# Editing a nanobody against a GH25 lysozyme

The surface we are looking at belongs to a GH25 family lysozyme from Limosilactobacillus. It takes in several strands, a neighbouring helix and some loops, and it mixes hydrophobic side chains with charged ones. Every structure and outcome you will see comes from computation, and none from a binding experiment.

Here is the target: MALYFTDVFSGSADWIVTDPHAQGTIVKVSQGTGYVNPKYEYQYSLAKTNGRLLGLYHYAGGNDPVAEATYFLNHIQEKIGEAVLAIDWEQYQNAAWGNTNWVRKFVDEVHRQTNV

And here is our starting nanobody: DVQLVESGGGSVQAGGSLRLSCAASGKTSFIQGMGWFRQAPGKEREGVAAGRTFDGSTYYADSVKGRFTVSLDNAENTVYLQMNSLKPEDTALYYCAATFVYSRNYLNEELYIYWGQGTQVTVSS

We number each chain sequentially, without an antibody numbering scheme. In the starting model, the binder's CDR1 reaches the target's helix and the backbone of its L85, while CDR2 lies against target L3 and F5. CDR3 sets binder Y102 on the strands, and binder R104 forms salt bridges with target D7, D88 and E90.

Each trial edits the best design so far, which we call the incumbent, and is compared with it.

## Y114V

We begin in CDR3, where binder Y114 only grazes target R104. The Y114V variant looks like a worse binder than the incumbent in the prediction. Valine makes no lasting contact, and binder F100 loses its packing against target V107. The tyrosine may be helping to hold its own loop in shape.

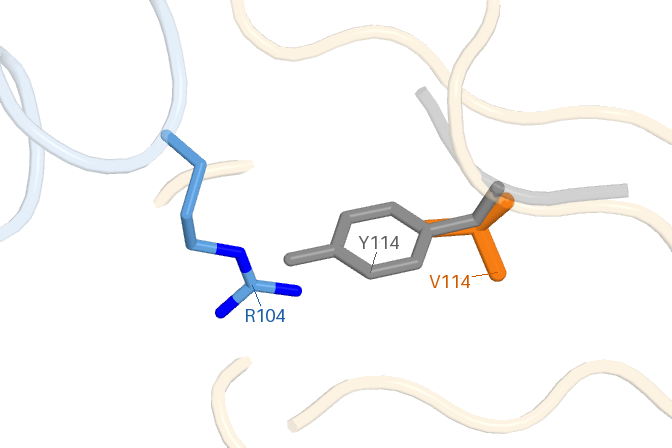
Y114V beside target R104, with the old side chain gray, the new one orange and target residues blue. The close-ups each come from a single predicted structure, whose polar contacts are dashed; only those that persist from model to model count as bonds in the text.

## Y112E

Nearby, binder Y112 brushes target T100. Once Y112E is introduced, the nanobody becomes a weaker binder by prediction, and the model cannot place it with confidence. So slight a contact does not explain the loss; perhaps the ring supports CDR3 from within.

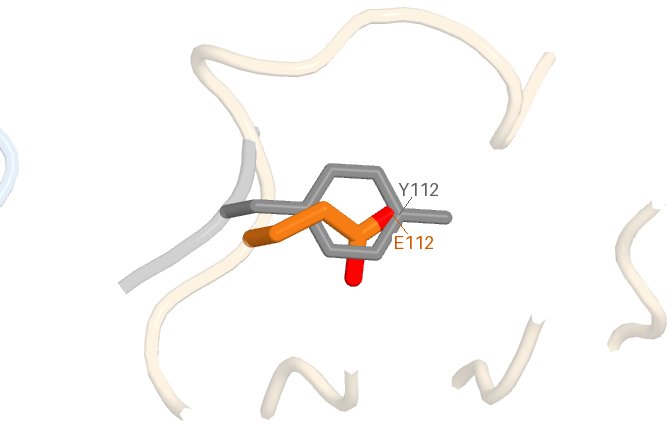
Y112E, with no target residue near enough to draw.

## Y102G

Binder Y102 hydrogen-bonds to target D7, packs against D7, I26, A86 and D88, and pairs its backbone with that of I87. Y102G is predicted to be strongly unfavorable, and no reliable pose remains. Glycine removes the ring and its hydroxyl and makes the backbone more flexible, so we have probably taken out an anchor.

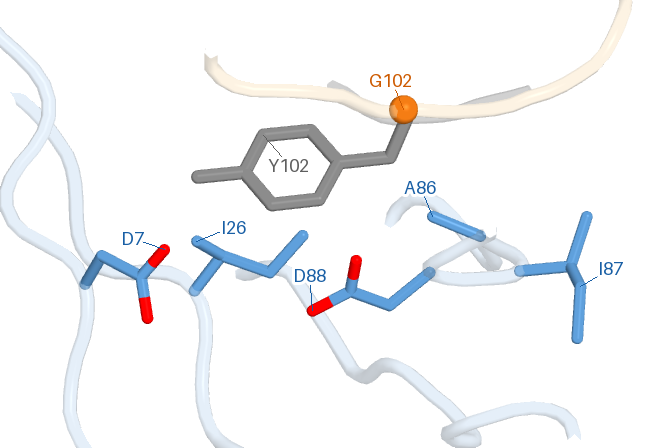
Y102G laid onto the earlier design's pose, with target D7, I26, A86, I87 and D88.

## D55I

Now to CDR2, where binder D55 makes a backbone-to-backbone hydrogen bond with target L3 and rests on F5. The modelled D55I variant looks like a far worse binder than the incumbent, and its placement is uncertain. Aspartate suits tight turns and branched isoleucine often does not, so the loop may lose the shape that presents its backbone.

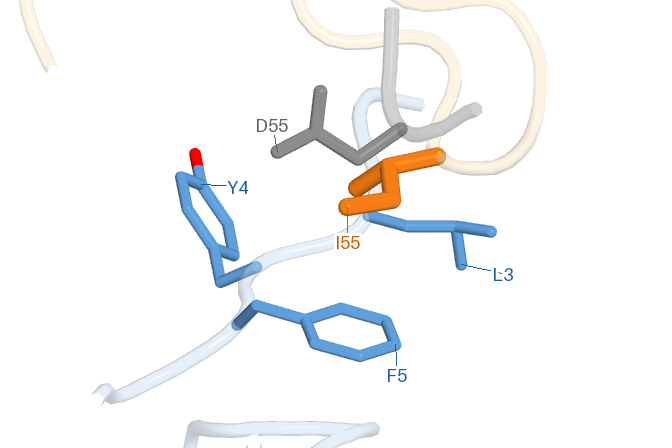
D55I with target L3, Y4 and F5.

## F54Y

Next door, binder F54 packs against target F5. With F54Y, the nanobody is expected to become a much weaker binder, and the model settles on no convincing pose. We have added only a hydroxyl. One possibility is that it lands in hydrophobic surroundings without a hydrogen-bonding partner.

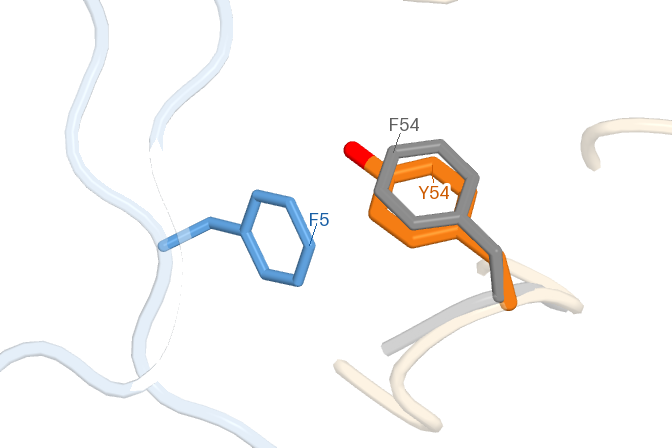
F54Y laid onto the earlier design's pose, beside target F5.

## Q32A

In CDR1, binder Q32 hydrogen-bonds to the backbone of target L85. Q32A comes out as unfavorable in the prediction, again without a trustworthy pose. Alanine is probably too short to make any useful contact with that strand, whether polar or hydrophobic.

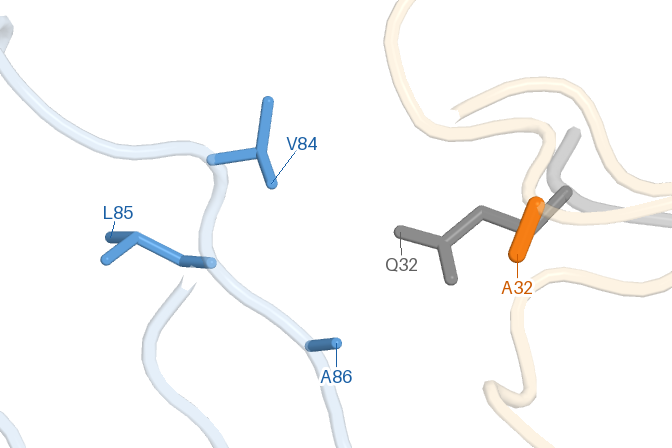
Q32A with target V84, L85 and A86.

## L111K

Back in CDR3, binder L111 makes only glancing contact with target W89. The L111K variant looks like a better binder than the incumbent in the prediction. Lysine packs against W89 and forms a salt bridge with target E90, while binder F100 gains contact with target R104. The fit probably comes from lysine's two parts: a hydrocarbon stem for the ring and a positive tip for the acid. This variant becomes the incumbent.

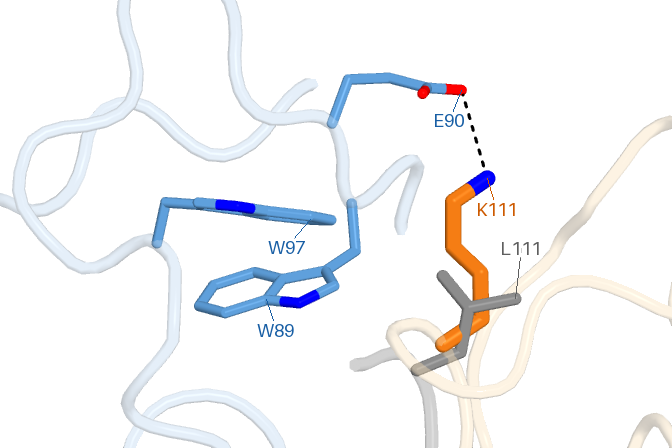
L111K with target W89, E90 and W97.

## E110K

One position earlier, binder E110 lies against target W97. Once E110K is introduced, the nanobody becomes neither a tighter nor a weaker binder by prediction. Lysine lies against W97 as well, which suggests that the stem makes this contact and the charge matters little. The incumbent stays.

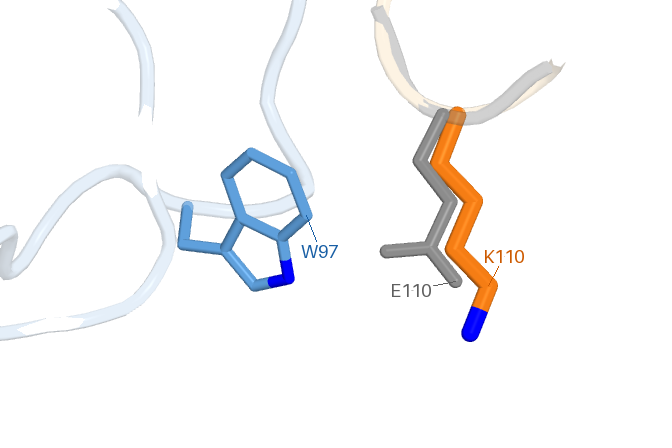
E110K beside target W97.

## F30I/D55E

Here we make two edits together. Binder F30, in CDR1, packs against V107 and H111 on the target's helix, and binder D55 bonds to the backbone of target L3 while touching L3 and F5. F30I/D55E is predicted to be unfavorable.

Isoleucine keeps V107 but loses H111. Glutamate touches L3, Y4 and F5 but gives up the backbone bond. Binder R52 and F54 gain contacts, while binder V101, Y102 and Y114 lose some. The interface seems to shift, and we cannot tell which edit is responsible.

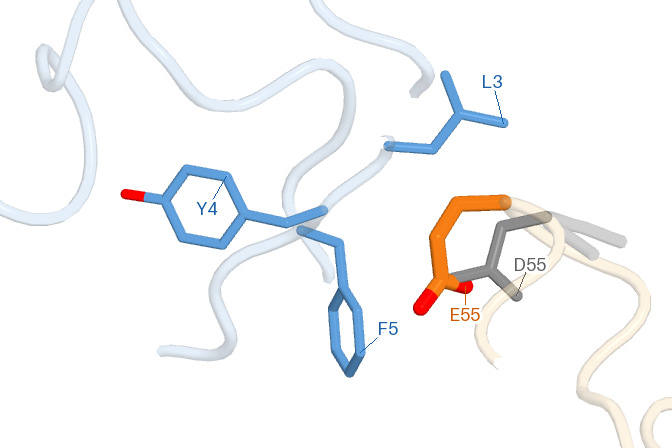
D55E with target L3, Y4 and F5.

## F54L

In the incumbent, binder F54 sits among target F5, I26 and V84. The modelled F54L variant looks like neither a better nor a worse binder. Leucine reaches the same residues, although binder Q32 loses its bond to target L85. This patch apparently accepts a nonpolar side chain without needing a ring. We keep phenylalanine.

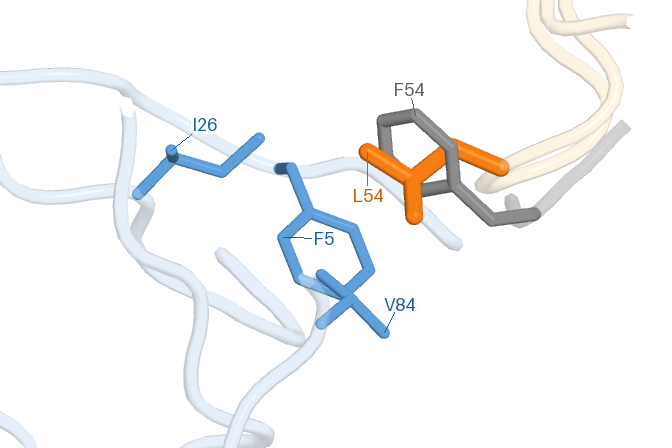
F54L with target F5, I26 and V84.

## D55H

We return to binder D55, with its backbone bond to target L3 and its packing on L3 and F5. With D55H, the nanobody is expected to become a weaker binder. Histidine keeps the packing but loses the bond. Binder K111 and I113 gain hydrogen bonds, while binder F54, F100 and Y102 shed contacts. Like glutamate, histidine fails to preserve the backbone pairing, which supports the idea that aspartate shapes this turn.

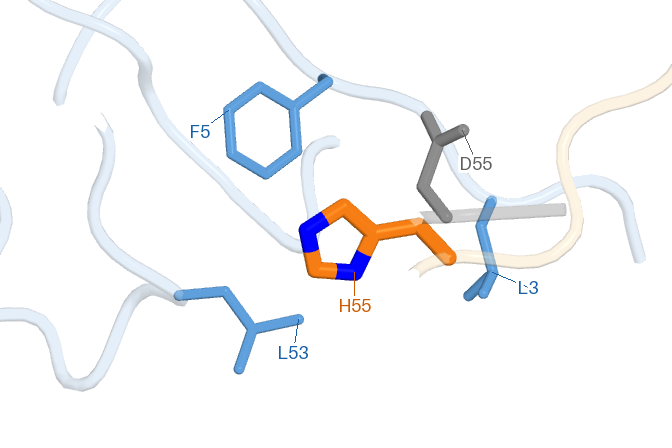
D55H with target L3, F5 and L53.

## Q32F/E110K

Binder Q32 bonds to the backbone of target L85, and binder E110 rests on target W97. The prediction finds Q32F/E110K favorable. Phenylalanine trades the hydrogen bond for packing against target V84 and A86, and lysine stays on W97.

Because E110K alone made no clear difference to this same incumbent, Q32F probably supplies the gain. A ring can cover hydrophobic surface that alanine is too small to reach. Both edits go into the new incumbent.

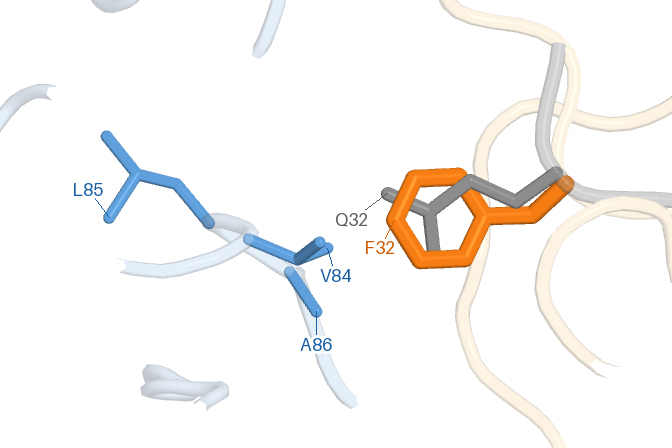
Q32F with target V84, L85 and A86.

## F54W

Binder F54 now touches target F5 and I26. The F54W variant looks like a worse binder than the incumbent in the prediction. Tryptophan keeps those contacts and adds target L54, G55 and V84. Elsewhere, binder D1 pairs with target R104, and binder K111 bonds to the backbone of target W89.

So the added contacts do not explain the outcome. Tryptophan and tyrosine are both larger than phenylalanine and both carry a polar group, and either feature may sit poorly here.

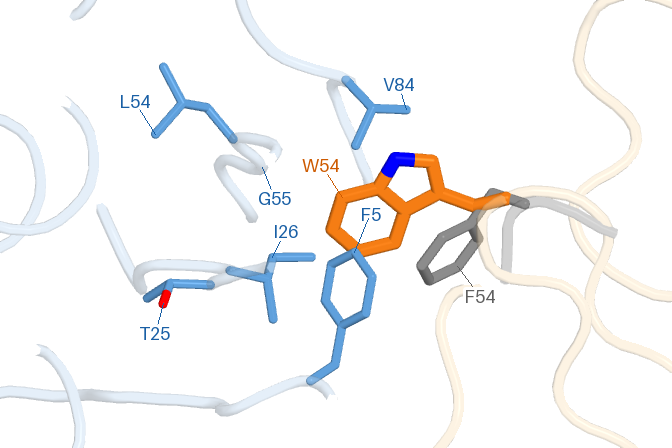
F54W with target F5, T25, I26, L54, G55 and V84.

## F30L/I31L

In CDR1, binder F30 lies against target V107 and H111, while binder I31 has no persistent target contact. Once F30L/I31L is introduced, the nanobody becomes a weaker binder by prediction. Leucine at 30 keeps both contacts, leucine at 31 still makes none, and binder V101 loses its packing on target I87. These small changes offer no clear explanation, and we cannot separate the two edits.

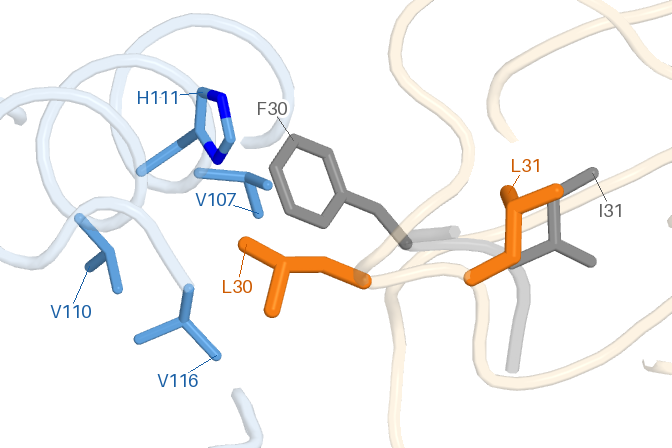
F30L/I31L with target V107, V110, H111 and V116.

## F100Y/Y102R

In CDR3, binder F100 packs against target V107. Binder Y102 hydrogen-bonds to target D7, packs against D7, I26 and A86, and pairs with the backbone of I87. F100Y/Y102R is predicted to be strongly unfavorable.

The new Y100 touches target V103 and V107. The new R102 keeps the backbone pairing and forms salt bridges with target D7 and D88, but leaves I26. Meanwhile, binder R104 loses its own bridges to those same acids. The two arginines may be competing for partners, though F100Y could also contribute to the loss.

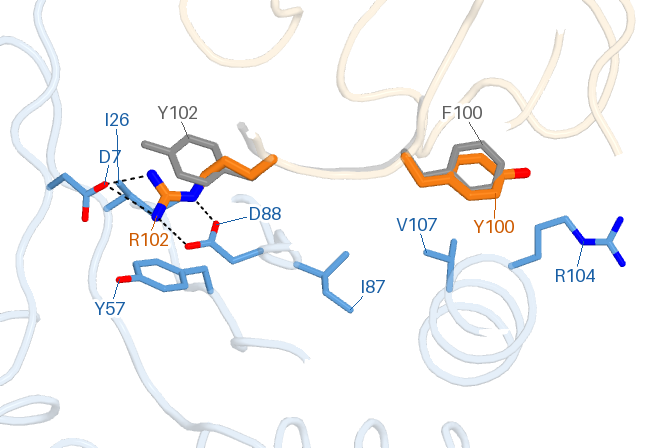
F100Y/Y102R with target D7, I26, Y57, I87, D88, R104 and V107.

## F30R

Binder F30 rests on the target's helix at V107 and H111. The modelled F30R variant looks like a better binder than the incumbent. Arginine keeps both contacts and adds a salt bridge with target D108, although binder V101 loses contact with target I87. As with L111K, a long side chain seems to preserve packing while delivering charge to a nearby acid. We carry F30R forward.

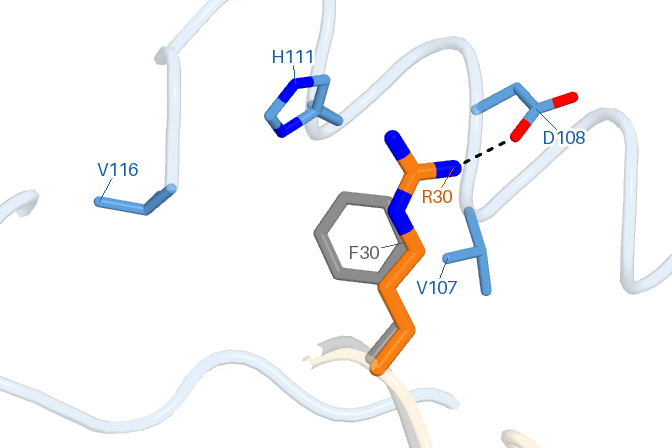
F30R with target V107, D108, H111 and V116.

## What this target wants from a binder

The best design overall carries F30R, Q32F, E110K and L111K. It is predicted to bind far better than the starting nanobody, and its interface is modelled with confidence.

Here is its sequence: DVQLVESGGGSVQAGGSLRLSCAASGKTSRIFGMGWFRQAPGKEREGVAAGRTFDGSTYYADSVKGRFTVSLDNAENTVYLQMNSLKPEDTALYYCAATFVYSRNYLNEKKYIYWGQGTQVTVSS

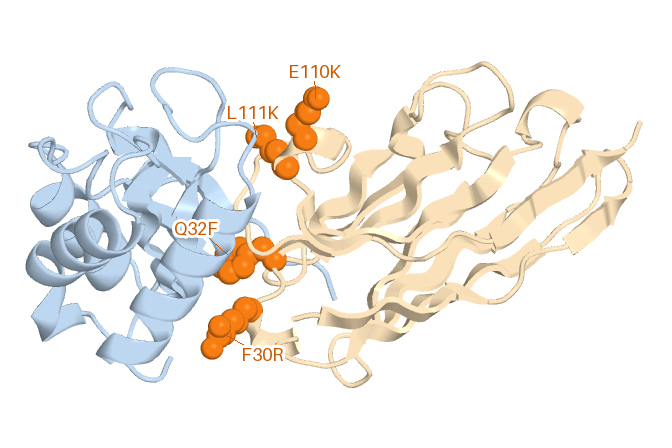
The final complex, with the target pale blue, the binder pale orange and the side chains that differ from the start as orange spheres.

At the centre, the predictions favor keeping binder Y102 against the target's strands and binder R104 paired with target D7, D88 and E90. Binder F100, V101 and I113 provide hydrophobic packing on the helix. Around that centre, they favor long, positive side chains that can both pack and reach an acid: binder R30 at target D108, which binder K27 also reaches, and binder K111 at target E90.

They also favor phenylalanine at binder position 32, over target V84 and A86, and phenylalanine or leucine at 54, against target F5. Aspartate is preferred at binder position 55, where the backbone pairs with target L3. Position 110 accepts glutamate or lysine.

The predictions argue against stripping the side chain from binder position 32 or 102, putting tyrosine or tryptophan at 54, or making swaps like those tried at Y112 and Y114, however lightly these touch the target. Added positive charge appears to help where it brings a new salt bridge and preserves the existing ones, so avoid crowding the acids that binder R104 already holds.